The starting design is a 63-residue minibinder, two helices joined by a loop, set against a YlbF family regulator.

Target sequence: MYSTMTNVDILQEVYDFSDFITSSEVFLHYIETKRALEKNRDAQRMITHFQALKEKYEEVQRFGKYHPDFDKVTKEVREWKRKVDTNLFVSEFKKAEEELNQLLVEISQIVANAVSTHIKVPTGNPFFDQGGCGTGGCGSGGGCGCSTKKK

Starting binder: SSSSRDKALVALVVILAELFIIVALDSYPYLSDRESPRYRAEFEKAWYEWVESVEEELEKQDQ

In silico complex, binder last:
Amino acid sequence: MYSTMTNVDILQEVYDFSDFITSSEVFLHYIETKRALEKNRDAQRMITHFQALKEKYEEVQRFGKYHPDFDKVTKEVREWKRKVDTNLFVSEFKKAEEELNQLLVEISQIVANAVSTHIKVPTGNPFFDQGGCGTGGCGSGGGCGCSTKKK
Amino acid sequence: SSSSRDKALVALVVILAELFIIVALDSYPYLSDRESPRYRAEFEKAWYEWVESVEEELEKQDQ
């Protein structure tokens, strides 16, 4: 029976997690890798090129398979994704960003559970689907934080 | 079980949603597997809907 004690517990958790986030090694590492990535000109050039290519991909996707460049642009996106993902500065930033997002999700779930166990943190965003439990849930692609799902 | 607890919870939930959105906006140029600005808009929508769910549940519990 937690009805009278939950308000104090929630306020304490708010302050604890706020301090944890702002002073955490996870947050500081995210900032460090972001700054290192911003300063690396080769990585920035690759990212700018990949972003332009993804915009072209979105245009091609709007026309679908009938677009004359559909196969070409799809292959280019896949090839450049590999190049960007293997860049050291990009990969270190993505690892740090993934860790920060995981921390924020855990905090958000704790807060939501204090209100109701039926309220779930959004799981359809690209950060968690790509690095977490896979598509829309747990299981696919190996072990991640998906063991808490479904309950 | 009243308005001060509910206000703290809503404020925290709003802050968390905004932190996620700020981190996502700061990270967008650098994430190679982002699909589109539309996908980012759906991310923002999902987090604000989460805030609304918390607000609705708290109102329900206060009745």

Binder helix 1 lays L12, L16 and F20 along a largely hydrophobic target surface that includes V14, L104, I107 and V111. In binder helix 2, W47 and W50 rest on target S108, V121 and P122, while V54, E57 and L58 gather around target V115. All structures and outcomes here are computed predictions, not measurements.

## Step 1

Q: Binder L16 packs against target I107 and V111, and binder W50 against S108, A112, V121 and P122. Which is predicted to bind more tightly, L16→N + W50→N or the starting design?

A: The starting design, by far. The variant has no reliable pose. Small polar asparagines probably leave hydrophobic surface uncovered, though either substitution could be responsible.

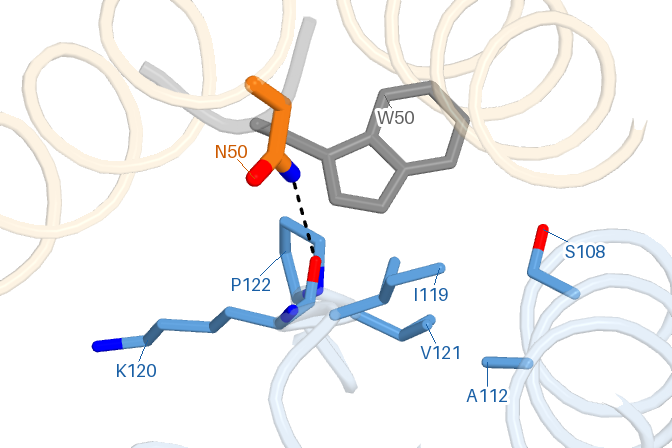
W50→N near target A112, V121 and P122, with the old side chain gray, the new one orange and target residues blue. Throughout, dashed lines are the polar contacts of just the one model drawn; the text follows the consensus of the predictions, so the two can differ.

## Step 2

Q: Binder F20 touches target N101, L104 and V105, while binder P29 has no consistent contact. Is F20→Y + P29→Y expected to enhance or reduce affinity?

A: It is expected to reduce it, and the placement becomes uncertain. The added hydroxyl may fit poorly, or losing proline may reshape the end of helix 1.

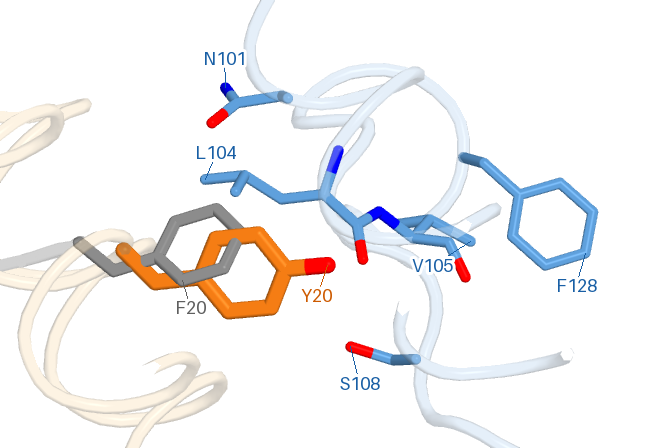
F20→Y beside target N101, L104 and V105.

## Step 3

Q: If you tried L16→R alone, replacing the leucine against target I107 and V111, what would you anticipate for binding?

A: A large predicted decline, with no dependable pose. Burying a charge between those hydrophobic side chains is probably costly.

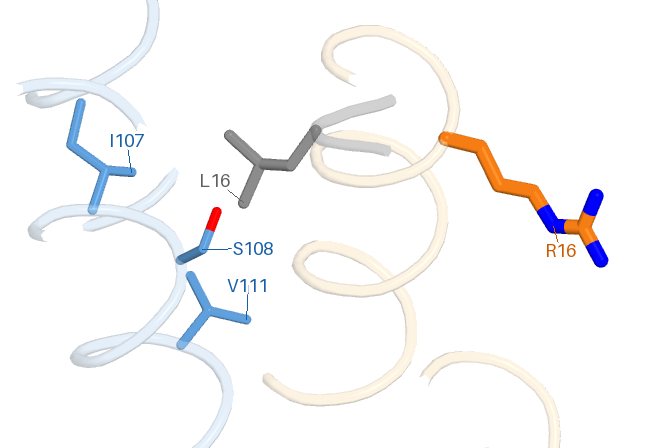
L16→R, overlaid on the earlier pose, near target I107, S108 and V111.

## Step 4

Q: Binder R5 lies against target I10, and binder Y28 makes no lasting contact. Does R5→M + Y28→D leave the target more firmly bound in the model?

A: No, far less firmly, and the binder finds no settled position. The contacts do not explain so large a loss.

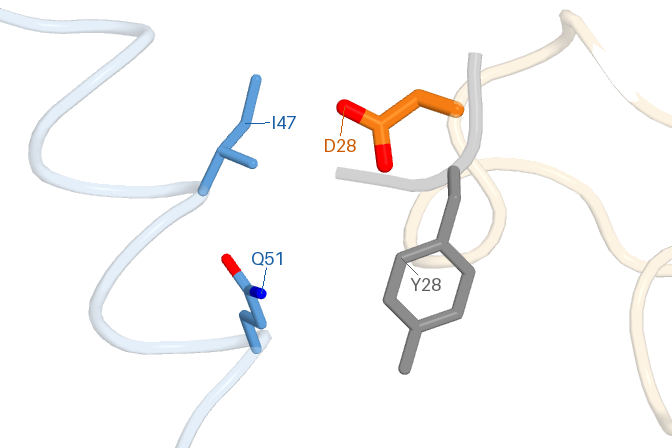
Y28→D near target I47 and Q51.

## Step 5

Q: Binder R5 touches target I10, while R34, in the binder's loop, has no steady partner. What does R5→L + R34→M do to predicted affinity?

A: It lowers it, leaving the pose uncertain. Both variants lacking R5 fare poorly, which may mean that arginine matters, but each carries a second substitution.

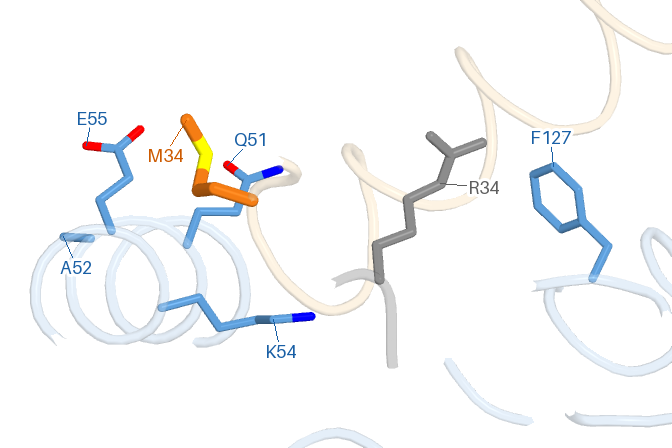
R34→M, overlaid on the earlier pose, near target Q51, K54 and E55.

## Step 6

Q: Binder E57 packs against target V115, S116 and I119. Which is predicted to bind more tightly, E57→Y or the best design so far?

A: The best design so far, by a wide margin. The variant cannot be placed reliably. A rigid ring may not fit where flexible glutamate does, or the charge may matter.

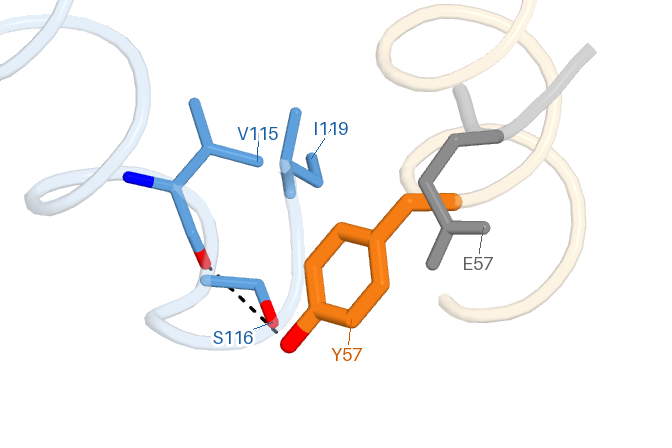
E57→Y beside target V115, S116 and I119.

## Step 7

Q: Binder V23 touches target Y30 and L100, and binder E35 only grazes K54 and E58. Is V23→R + E35→F expected to enhance or reduce affinity?

A: It is expected to enhance it greatly, and both substitutions are carried forward. R23 forms a salt bridge with target E97, hydrogen-bonds to N101 and packs against L100 and L104. Arginine plausibly suits this boundary, with a hydrocarbon stem for the leucines and a charged tip for the polar residues.

F35 also packs against E97, so the credit cannot be divided. Nearby contacts rearrange: binder R34 pairs with E97, the backbone of binder D26 hydrogen-bonds to target K34, and binder S27 loses its hydrogen bond to target Y30.

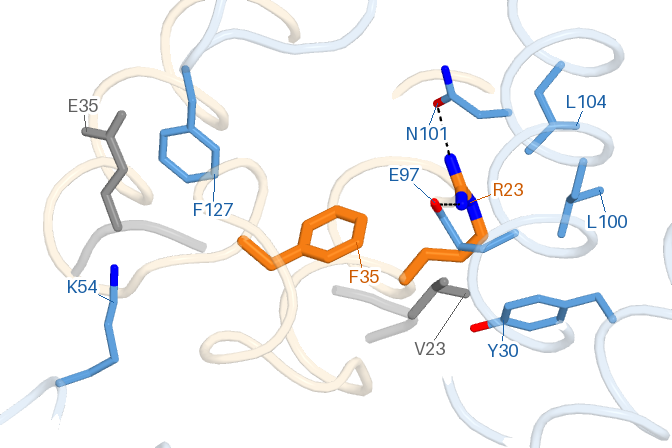
V23→R + E35→F among target E97, L100, N101 and L104.

## Step 8

Q: Binder S53 just brushes target I119. If you tried S53→K in the new best design, what would you anticipate?

A: Essentially no predicted change, so S53 stays. Lysine also only brushes I119, suggesting a peripheral position. Elsewhere, target E97 trades its salt bridges with binder R23 and R34 for a hydrogen bond with S27.

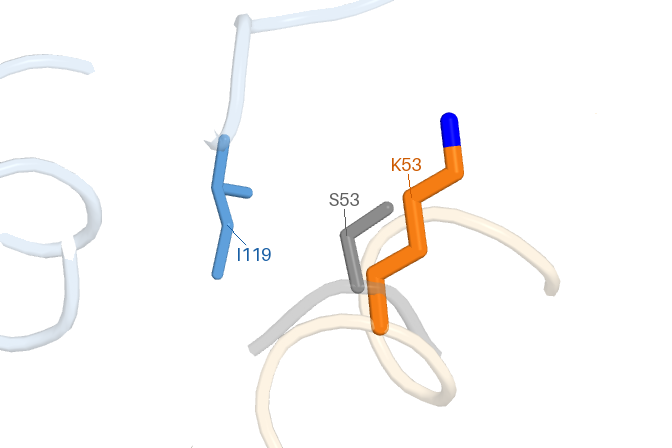
S53→K near target I119.

## Step 9

Q: Binder Y30 now rests on target Q51, and binder F35 on E97. Does Y30→F + F35→L give a firmer predicted hold than the best design so far?

A: No, a much weaker one, without a trustworthy pose. Losing the tyrosine hydroxyl, the ring at position 35, or both could be the cause.

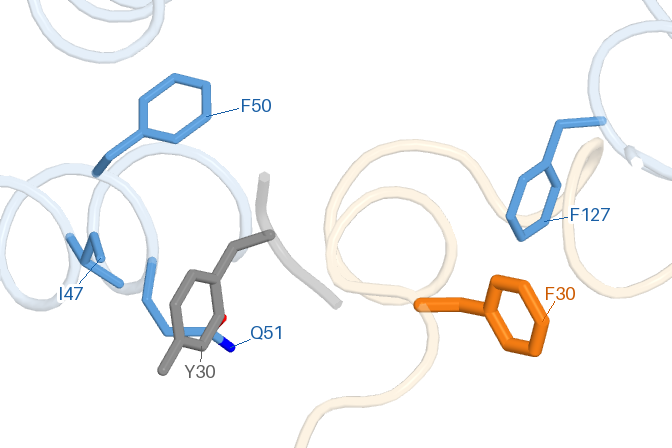
Y30→F, overlaid on the earlier pose, near target I47, F50 and Q51.

## Step 10

Q: Binder D33 touches target F127, while binder R34 forms salt bridges with E97 and E98 and packs against N101 and N125. What does D33→R + R34→L do to predicted affinity?

A: It lowers it sharply. R33 merely skims target K54 and P126, and L34 skims K54. Backbone hydrogen bonds from binder D26 and L31 also disappear. An arginine one position earlier apparently cannot stand in for R34.

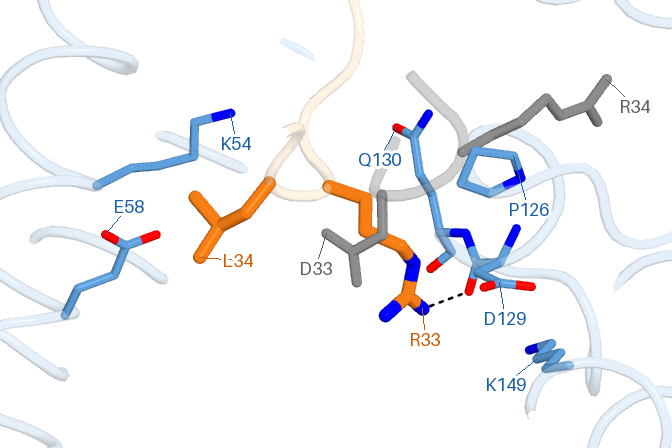
D33→R + R34→L near target K54, E58 and P126, with the old binder overlaid on the new pose.

## Step 11

Q: Binder L58 packs against target V115. Which is predicted to bind more tightly, L58→M or the best design so far?

A: The best design so far, by a long way. M58 still touches V115, and the distant hydrogen bond from binder D26 to target K34 is lost. Branched leucine may fit more snugly, but the contacts hardly explain the size of the drop.

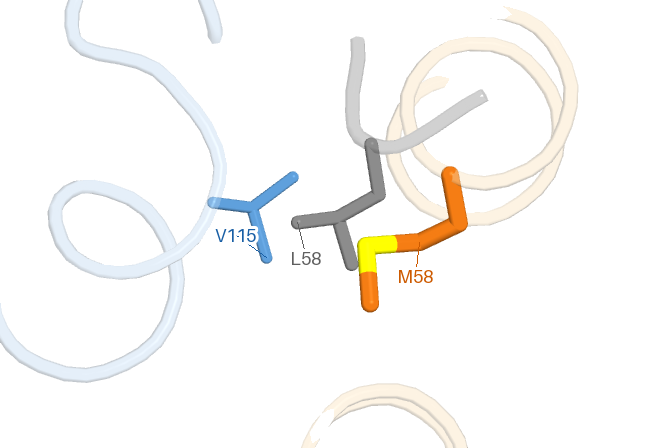
L58→M against target V115.

## Step 12

Q: Binder Y30 contacts target Q51, and binder Y39 contacts F127. Is Y30→N + Y39→Q expected to enhance or reduce affinity?

A: It is expected to reduce it greatly, and no convincing pose emerges. The amides keep some polarity but give up broad aromatic surfaces, which may matter at either site.

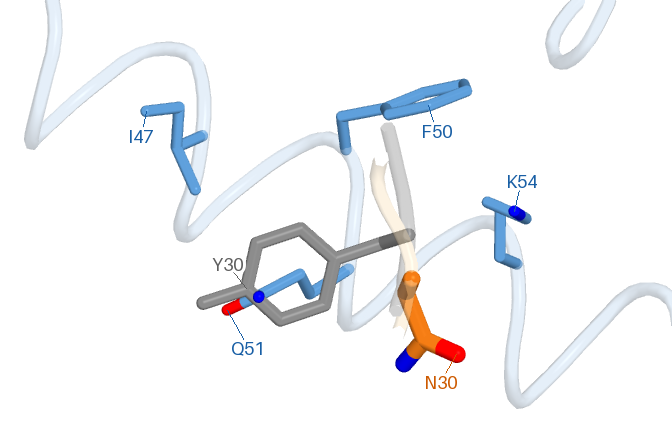
Y30→N near target I47, F50 and Q51.

## Step 13

Q: Binder L16 now touches target F17, I107, S108 and V111, while binder Y39 lies on F127. If you tried L16→V + Y39→T, what would you anticipate?

A: A steep predicted decline, with the placement unresolved. Valine may be too short to fill leucine's site, and both new residues are less comfortable in helices. Neither effect is isolated.

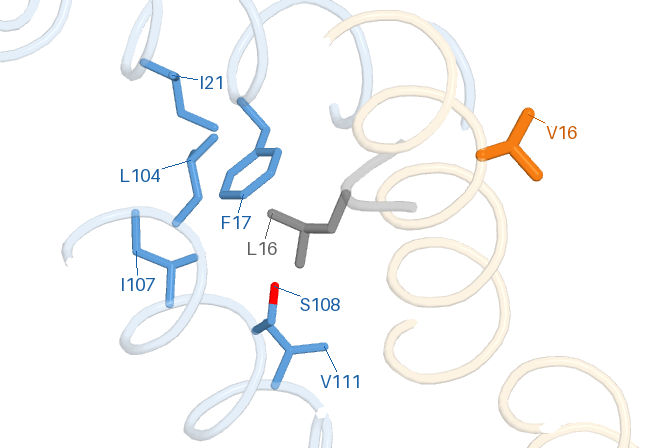
L16→V, overlaid on the earlier pose, near target F17, I107 and V111.

## Step 14

Q: Binder D33 lies against target F127, and binder R34 pairs with E97 and E98. Does D33→S + R34→G give a firmer predicted hold than the best design so far?

A: No, a weaker one. S33 touches target K81, G34 has no stable partner, and the backbone hydrogen bonds from binder D26 and L31 vanish. Lost charge pairing and a floppier loop are both plausible causes.

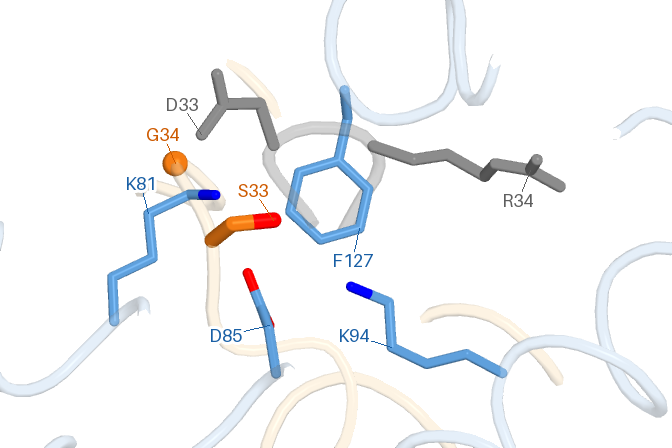
D33→S + R34→G near target K81, D85 and K94, with the old binder overlaid on the new pose.

## Step 15

Q: Binder F20 packs against target L104 and V105. What does F20→Q do to predicted affinity?

A: It raises it, and Q20 is carried forward. Glutamine keeps the L104 contact and hydrogen-bonds to target N101, so a flexible amide probably suits this partly polar spot better than a ring. Binder L19 also gains contact with target I21. The backbone hydrogen bonds from D26 and L31 disappear here too, suggesting that they are dispensable.

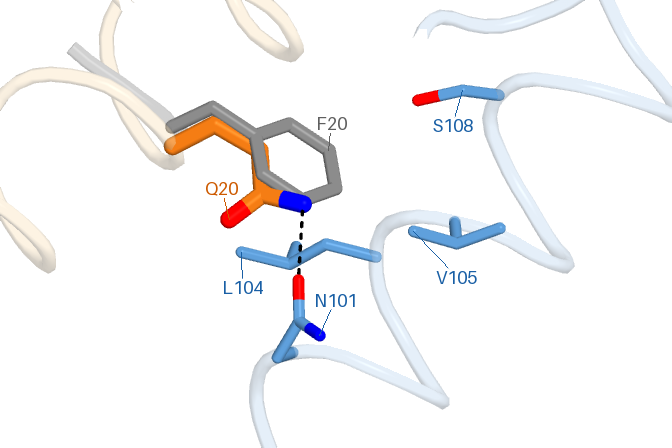
F20→Q beside target N101, L104 and V105.

## Step 16

Q: Binder L12 touches target V14, F17 and V111, and binder L31 touches I47 and V90. Which is predicted to bind more tightly, L12→M + L31→Y or the best design so far?

A: The variant, so both substitutions are kept. M12 packs against target F17. Y31 lies against K94 and hydrogen-bonds to E97 and, through its backbone, to K54. Binder Y30 gains hydrogen bonds to Q44 and K94. This polar network may explain the gain, though M12 could also contribute.

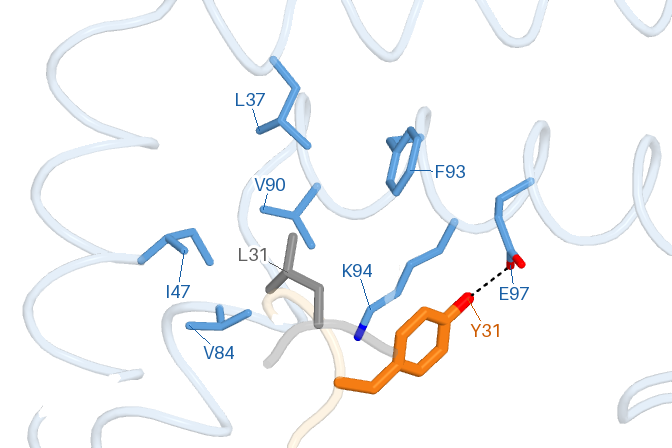
L31→Y near target V90, F93, K94 and E97.

## What the target favors

The best design overall carries L12→M + F20→Q + V23→R + L31→Y + E35→F. It has a confidently modelled interface and is predicted to bind far better than the start.

Final binder: SSSSRDKALVAMVVILAELQIIRALDSYPYYSDRFSPRYRAEFEKAWYEWVESVEEELEKQDQ

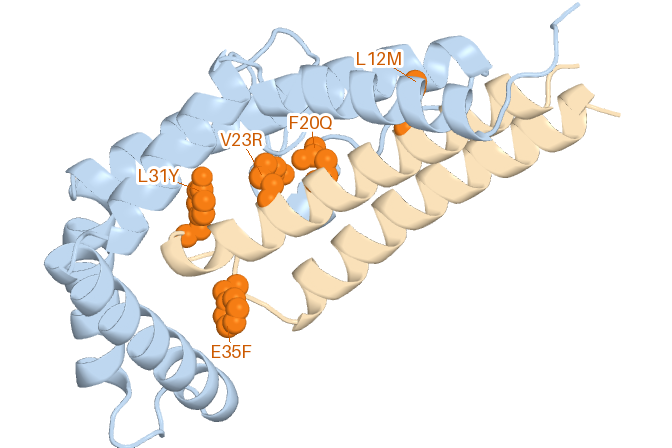
The final complex, with the target pale blue, the binder pale orange and side chains that differ from the start as orange spheres.

The predictions favor a hydrophobic core. Binder L16 covers target F17, I107 and V111, with M12 also on F17. Binder W47 and W50 cover V121 and P122, while V54, E57 and L58 surround V115.

Beside this core, they favor long polar side chains: glutamine at binder position 20 for target N101, and arginine at 23 for E97 and N101. Tyrosines at 30 and 31 combine packing with hydrogen bonds around target Q44, K94 and E97. R34 and F35 make no steady contact in the final model, so their roles are uncertain.

The clearest things to avoid are arginine at binder position 16, tyrosine at 57 and methionine at 58, each strongly disfavored on its own. Evidence from paired substitutions also cautions against shrinking L16, W50 or Y39, or replacing R5, Y30 or R34.